# Substitutions in a minibinder against LAMTOR3

The target was the Ragulator complex protein LAMTOR3 from Decapoda.

Target sequence: MAEEMRRNLMELMKSTDDVLGIIVTDRDGVPILKVAEEEAPELGLRPTFISTFNIATDQAGKLGMGRNSRMVCVYGRYQVVHFNHLPMVVTVIASSVANTGQLLALDSQMAPLLASLTNVVDV

Starting binder sequence: DKVIIILNFDGAPPGPDDPSVPGVVVIDANKATAKGVEPTEENRRIVRRIIVLAKRVAKVIEGN

Predicted structure:
């Protein structure tokens, strides 16, 4: 079951142009599932890196607009996408040439995969 | 360098980086501007905190 979910996540990454890595974690950045291309920046997949985005998402929730469900940070060499599906969080690392709208649309494809992981991640 | 933060809130369709779409906020970290959110004192403080966090990430991911 975990191998099937990893395979599905791998296919999602490979079918989306310019995606370098996808990691599913809890709210503290503890890994649940990870797939990455060889050229993915290792620092971007570390728990402390991911937890910084979780703090930013919490701050965004204070803007009076409800829950922040998706965040993209566009940098010079990379784009970092954060999907808030608490108790799980998805982080996507992509190259700067990736289509930002296509990256945001990955959120819809993550939902069924995360539902399966919720059944596996502890009771 | 360029640091742009796009926030989608619940109800926003995935894909837009257009702050005229409801539930979308666009922050330019270098200009310290935020579009799509009310310009209150409290919101400016919150946006500044988000900018600091995003720039911290930039130093890590861009400074390999």

All structures and all effects on binding described here were computed, not measured.

## The first strand and the surface around target Met65

The first variant, L7S+E62Q, was made from the starting design, which served as the baseline. Binder Leu7 lay against target Ala60 and Met71, while binder Glu62 hydrogen-bonded to the backbone of target Arg77 and Tyr78. Taken together, the substitutions appeared to disfavor predicted binding strongly, and were dropped. Ser7 hydrogen-bonded to target Asn68, Gln62 bonded to the backbone of target Gly76 and Arg77, and hydrogen bonds to target Arg70 disappeared. Losing leucine's hydrophobic contacts was a plausible cost, although either substitution could have contributed.

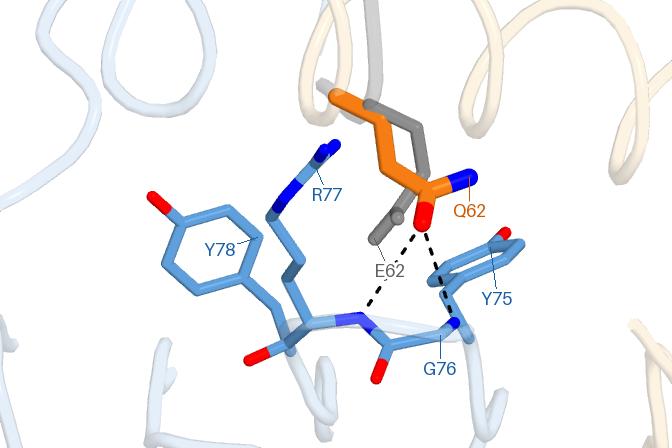
E62Q is shown with the old side chain gray, the new one orange, and target Tyr75, Gly76, Arg77 and Tyr78 blue. Each close-up shows one of several predicted models, with close polar atoms joined by dashes; only those that persist from model to model count as bonds in the text.

V37S replaced a loop valine that rested on target Leu63 and Met65. With this substitution, the complex was predicted to hold about as before, and the baseline stood. Ser37 only grazed target Met65, suggesting that the valine's contacts contributed little.

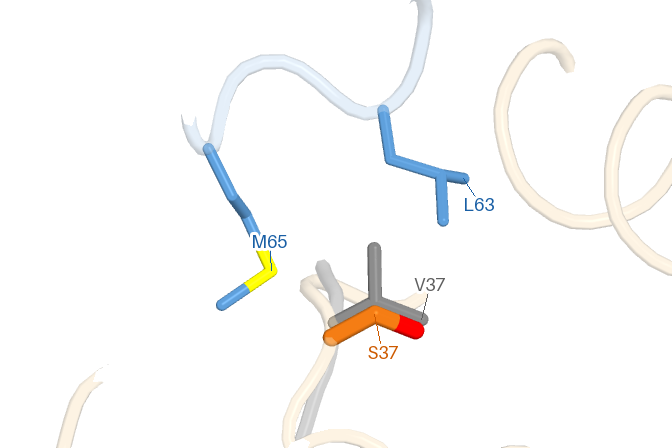
V37S is shown beside target Leu63 and Met65.

N8Y+V37W changed the same valine along with binder Asn8, a strand residue that hydrogen-bonded to target Asn68, Ser69 and Arg70. The pair was expected to make the binder neither tighter nor looser, and was not kept. Tyr8 preserved the backbone bonds and reached target Leu104, but lost the side-chain bond to Arg70. Trp37 found no lasting contact. Gains and losses may have canceled.

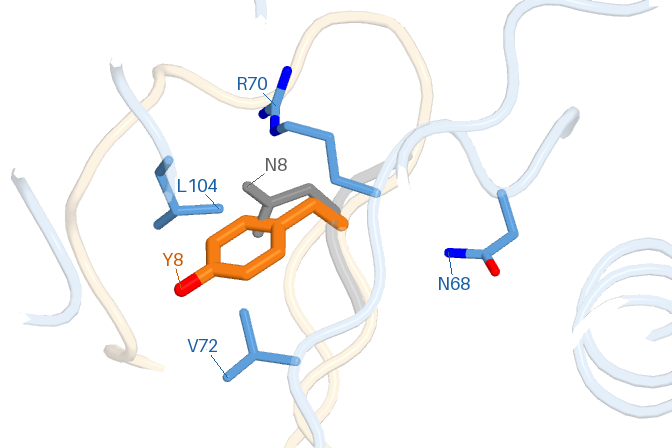
N8Y is shown with target Asn68, Arg70, Val72 and Leu104.

In A12Y+N43I, the original loop alanine hydrogen-bonded through its backbone to target Arg70, and the helix asparagine touched target Leu63. Benchmarked against the baseline, the variant ranked about equally for predicted binding and was set aside. Tyr12 lost that bond and merely brushed target Met65, while Ile43 still met Leu63. The added hydrophobic surface apparently found little new to cover.

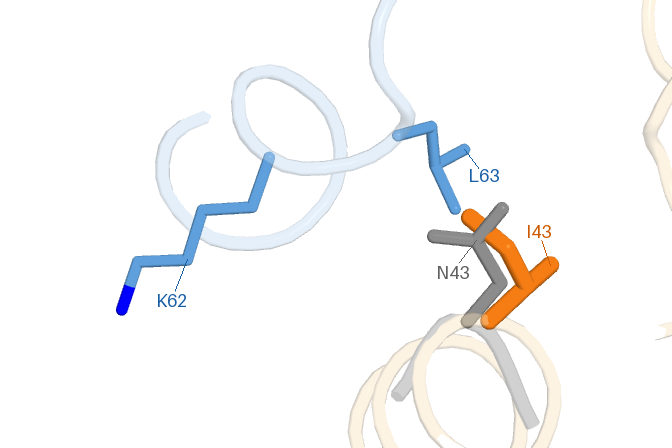
N43I is shown beside target Lys62 and Leu63.

F9W enlarged a strand residue seated among target Ala60, Met65, Arg67 and Asn68. When it was introduced, predicted binding was essentially unchanged, so Phe9 stayed. Trp9, whose ring can donate a hydrogen bond, bonded to the backbone of target Gly66 and Arg67. Meanwhile, binder Asp10 left target Arg67 for a salt bridge with Arg70. The interface seemed to have exchanged interactions of similar value.

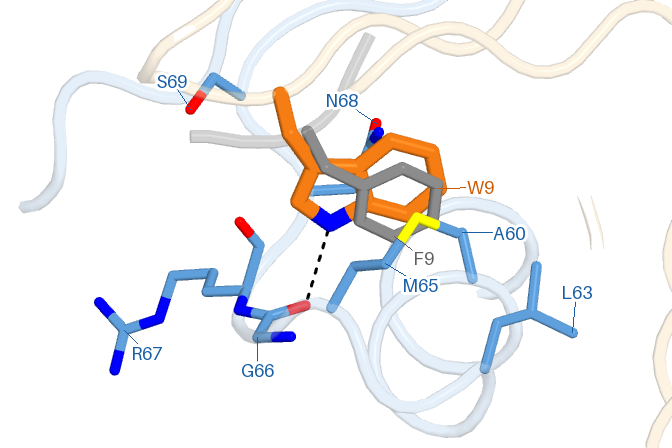
F9W is shown with target Ala60, Leu63 and Met65 through Ser69.

## The loop after the first strand and its neighbors

D17L+A58K altered a loop aspartate with no stable target contact and a helix alanine lying against target Tyr75. Taken as a pair, the substitutions appeared to favor binding in the prediction, and the variant became the baseline. Leu17 reached target Thr100, while Lys58 remained against Tyr75. Binder Glu62 also settled against target Tyr78, although binder Ile61 lost contact with target Tyr75. Turning an unengaged charge into a nonpolar contact may have helped, but neither substitution was tested alone.

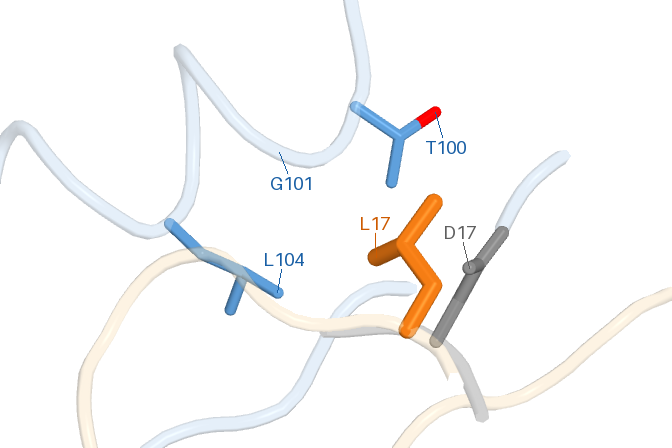
D17L is shown with target Thr100, Gly101 and Leu104.

G15F+K58L replaced a loop glycine that skimmed target Gly101, Leu104 and Ala105, together with the new lysine on target Tyr75. Owing to these substitutions, the modeled complex weakened, and both were discarded. Phe15 met target Gly101 and Leu58 still touched Tyr75, but binder Pro14 moved from target Arg70 to Leu104. The loop may have needed glycine's flexibility, or the helix position may have suited lysine better.

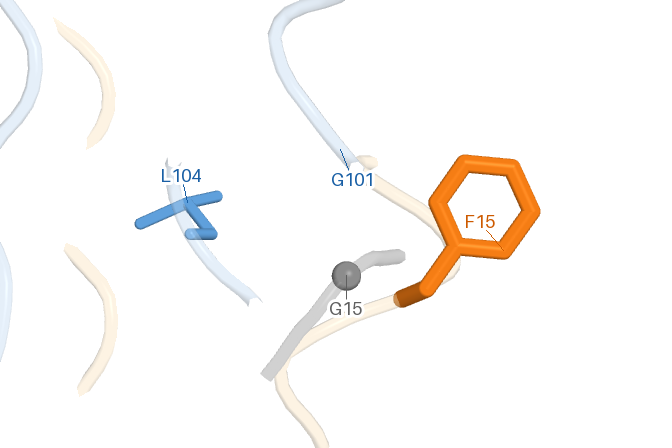
G15F is shown beside target Gly101 and Leu104.

N8Q+P16S lengthened the strand asparagine that bonded to target Arg70 and replaced a loop proline at the fringe of target Leu104. The pair was predicted to make the binder tighter than the baseline, and was carried forward. Gln8 kept the side-chain bond to target Arg70 and the backbone pairing with Ser69 and Arg70, while also reaching Leu104. Ser16 made no persistent contact. Glutamine's extra methylene plausibly combined the reach of tyrosine with the bonding of asparagine, though an effect of Ser16 on the loop could not be excluded.

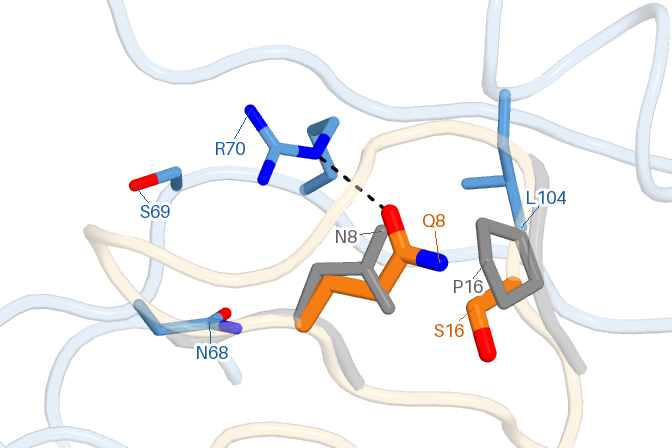
N8Q+P16S is shown with target Asn68, Ser69, Arg70 and Leu104.

D10V+V25M removed a loop aspartate that formed a salt bridge with target Arg67 and hydrogen-bonded to Ser69, and changed a second-strand valine touching target Met65. Against the baseline, the variant ranked about equally for computed binding and was not adopted. Val10 lost the salt bridge and the bonds to target Ser69, but kept its backbone bond and packing with Arg67. Met25 contacted target Leu63 instead of Met65. Either the charge pair mattered little or the methionine compensated.

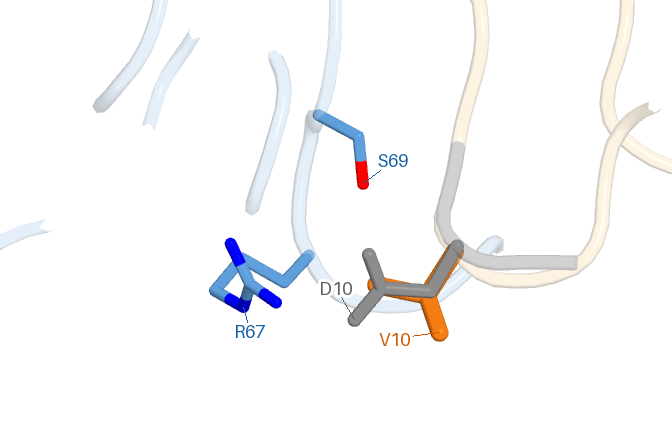
D10V is shown beside target Arg67 and Ser69.

K2H+P14I changed two loop residues, a lysine against target Val74 and a proline against target Arg70. When the pair was introduced, modeled binding remained much the same, and the baseline was retained. His2 only grazed target Val74 and Tyr75, whereas Ile14 kept target Arg70 and added Ala105 and Ser108. Binder Leu7, Leu17 and Val57 each lost some contact, which may have offset that gain.

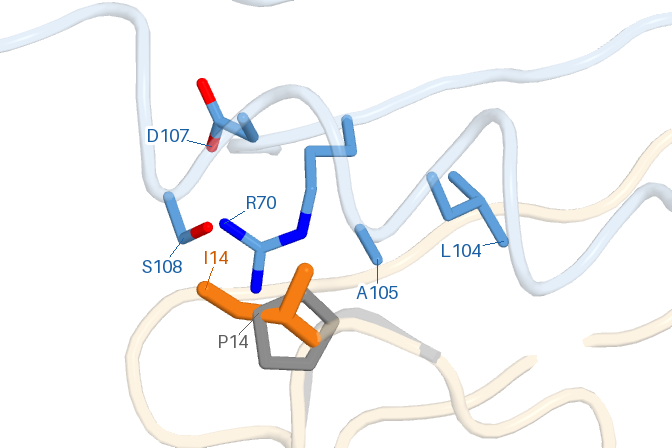
P14I is shown with target Arg70, Leu104, Ala105, Asp107 and Ser108.

## The middle of the helix and the paired strand

I50P replaced a helix isoleucine that lay across target Gln59 and Ala60. Taken on its own, it appeared to disfavor predicted binding and was rejected. Pro50 touched target Ala56 and Gln59, while binder Ile46 parted from target Gln59, and binder Val37 from target Leu63 and Met65. Proline cannot donate a helical backbone hydrogen bond, so it probably disturbed the seating of its neighbors.

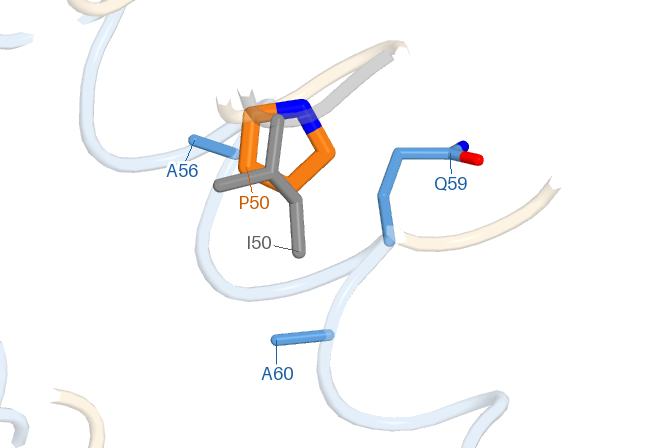
I50P is shown with target Ala56, Gln59 and Ala60.

I5V trimmed a strand residue in contact with target Met71 and Cys73. The modeled complex stayed about as stable as before, and Ile5 was kept. Val5 touched the same two residues. Both side chains are hydrophobic, beta-branched and well suited to strands, which likely explained the tolerance.

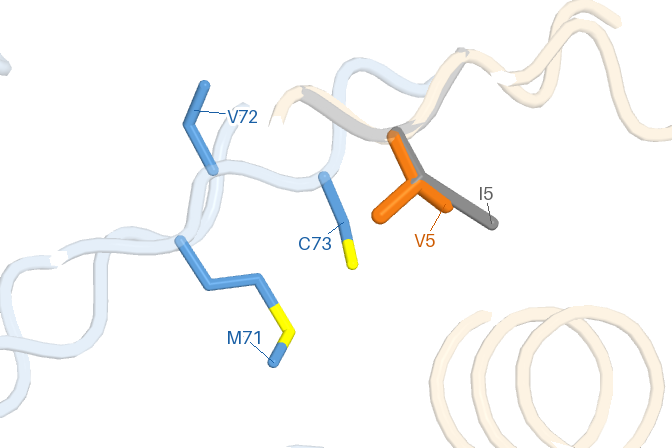
I5V is shown with target Met71, Val72 and Cys73.

Q8P+G15P put prolines in place of the glutamine bonded to target Asn68, Ser69 and Arg70 and the glycine lying near target Gly101 and Ala105. The pair was expected to make the binder far looser than the baseline, and was dropped. The binder shifted on the target, leaving Pro8 against target Val74 and Pro15 scarcely reaching target Thr100. Binder Ile4 lost its backbone pairing with target Val74. Proline's missing amide hydrogen could have disrupted the strand, and the stiffened loop may have added strain.

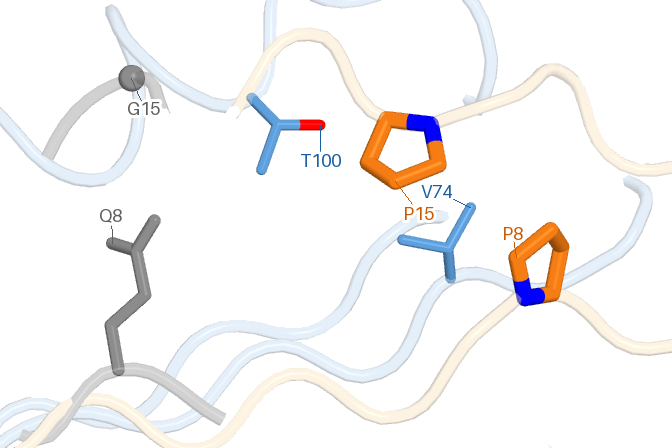
Q8P+G15P is shown with target Val74 and Thr100, with the old binder laid onto the new pose.

V3A+Q8L replaced the same glutamine and shortened a loop valine resting on target Tyr75. Benchmarked against the baseline, the variant ranked far lower for predicted binding and was discarded. The binder again shifted: Ala3 paired with the backbone of target Arg70, Leu8 met target Val74, and binder Ile4 and Ile6 lost their pairing with target Val74 and Val72. The original side chains may together have held the strand in register. Loss of the amide alone seemed an insufficient explanation, since the Tyr8 variant had been tolerated.

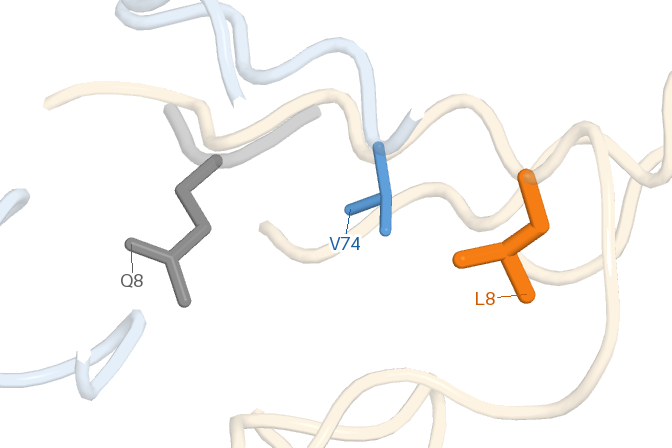
Q8L is shown beside target Val74, with the old binder superimposed on the new pose.

## The target's loops and helical face

E62D shortened the glutamate at the end of the binder's helix, which lay along target Tyr75 through Tyr78 and hydrogen-bonded to the backbone of Gly76, Arg77 and Tyr78. When it was introduced, predicted binding weakened, so Glu62 stayed. Asp62 made only glancing contact with that stretch. Because the charge was unchanged, the likely cause was insufficient reach.

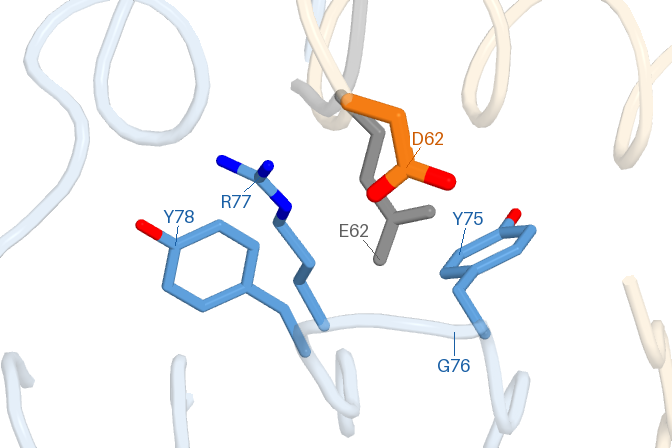
E62D is shown with target Tyr75, Gly76, Arg77 and Tyr78.

D10A+A12S altered the aspartate that engaged target Arg67 and Ser69 and the alanine whose backbone bonded to target Arg70. Taken together, the substitutions appeared to disfavor computed binding and were not kept. Ala10 retained its backbone bonds but lost the salt bridge and packing with target Arg67 and the side-chain bond to Ser69. Ser12 added a side-chain bond to target Arg70. As the Val10 variant had tolerated losing the charge, lost packing was a more consistent explanation, although the accompanying substitutions clouded the comparison.

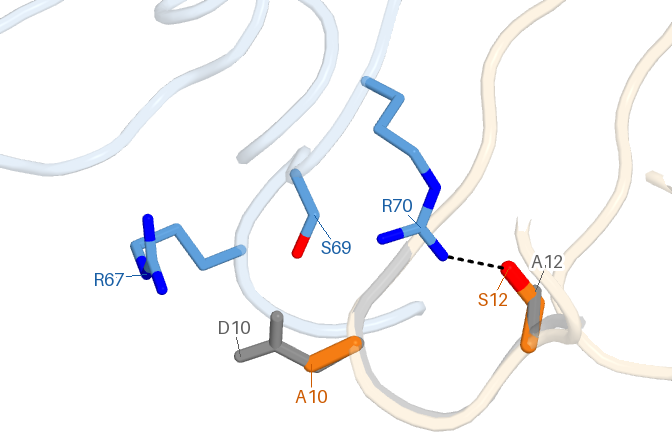
D10A+A12S is shown with target Arg67, Ser69 and Arg70.

V57A reduced a helix residue surrounded by target Phe49, Thr52, Phe53 and Tyr75. Owing to this substitution, the complex was predicted to strengthen, and the variant became the baseline. Ala57 touched only target Phe49 and Phe53, so the contacts alone did not explain the gain. Alanine favors helices more than valine does, and it may also have fitted more easily against the aromatic rings.

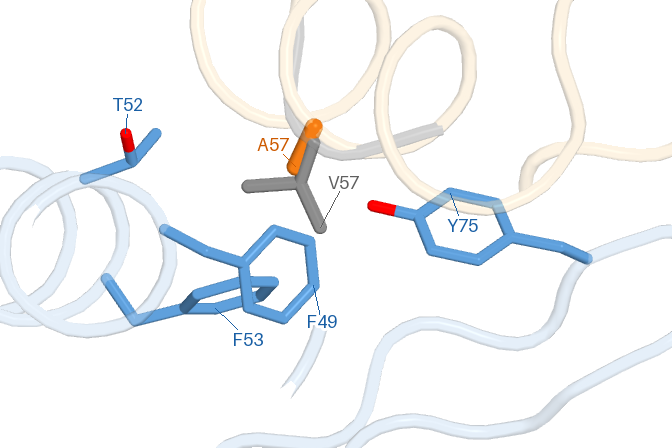
V57A is shown with target Phe49, Thr52, Phe53 and Tyr75.

R49K exchanged a helix arginine that hydrogen-bonded to target Gln59 for another positive residue. It was expected to make the binder neither tighter nor looser, and the baseline stood. Lys49 leaned on target Gln59 without the hydrogen bond, suggesting that this bond was replaceable.

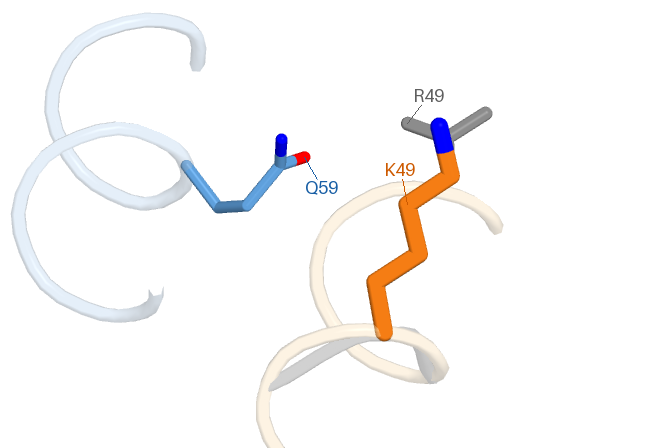
R49K is shown beside target Gln59.

## The whole interface

The best design carried N8Q+P16S+D17L+V57A+A58K. It ranked far above the start for predicted binding, and its interface was modeled with confidence.

Final binder sequence: DKVIIILQFDGAPPGSLDPSVPGVVVIDANKATAKGVEPTEENRRIVRRIIVLAKRAKKVIEGN

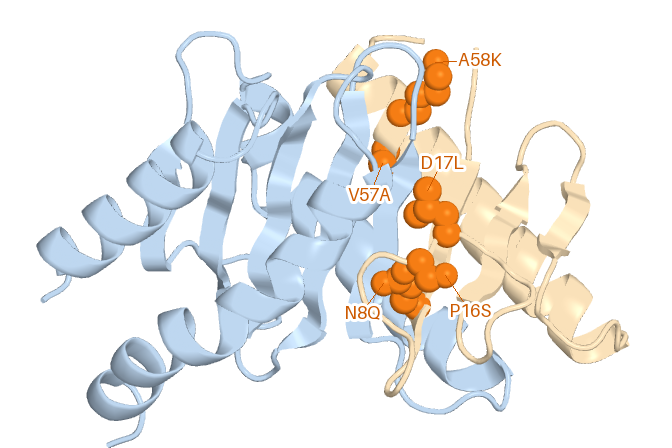
The final complex is shown with the target pale blue, the binder pale orange, and side chains that differ from the start as orange spheres.

The predictions favored a binder strand paired with the target backbone from Arg67 to Val74. Along it, binder Ile5 (or valine), Leu7 and Phe9 (or tryptophan) supplied hydrophobic cover for target Ala60, Met65, Met71 and Cys73. Binder Gln8 spanned target Arg70 and Leu104, and binder position 10 seemed to need enough side chain to rest on target Arg67. Gln8 with Ser16, and Leu17 with Lys58, were favored in the binder as pairs, with their individual shares unresolved.

On the binder's helix, the favored design placed nonpolar Ile46, Ile50, Leu53, Val60 and Ile61 against the target, a small Ala57 against target Phe49 and Phe53, and a glutamate at position 62 long enough to reach the backbone around target Arg77. The predictions argued against proline within the helix or paired strand, against shortening Glu62, and against combinations that shrank binder Val3 or Leu7 or replaced Gly15. Extra hydrophobic bulk at binder positions 12, 14, 37 and 43 brought no predicted benefit in the combinations tried.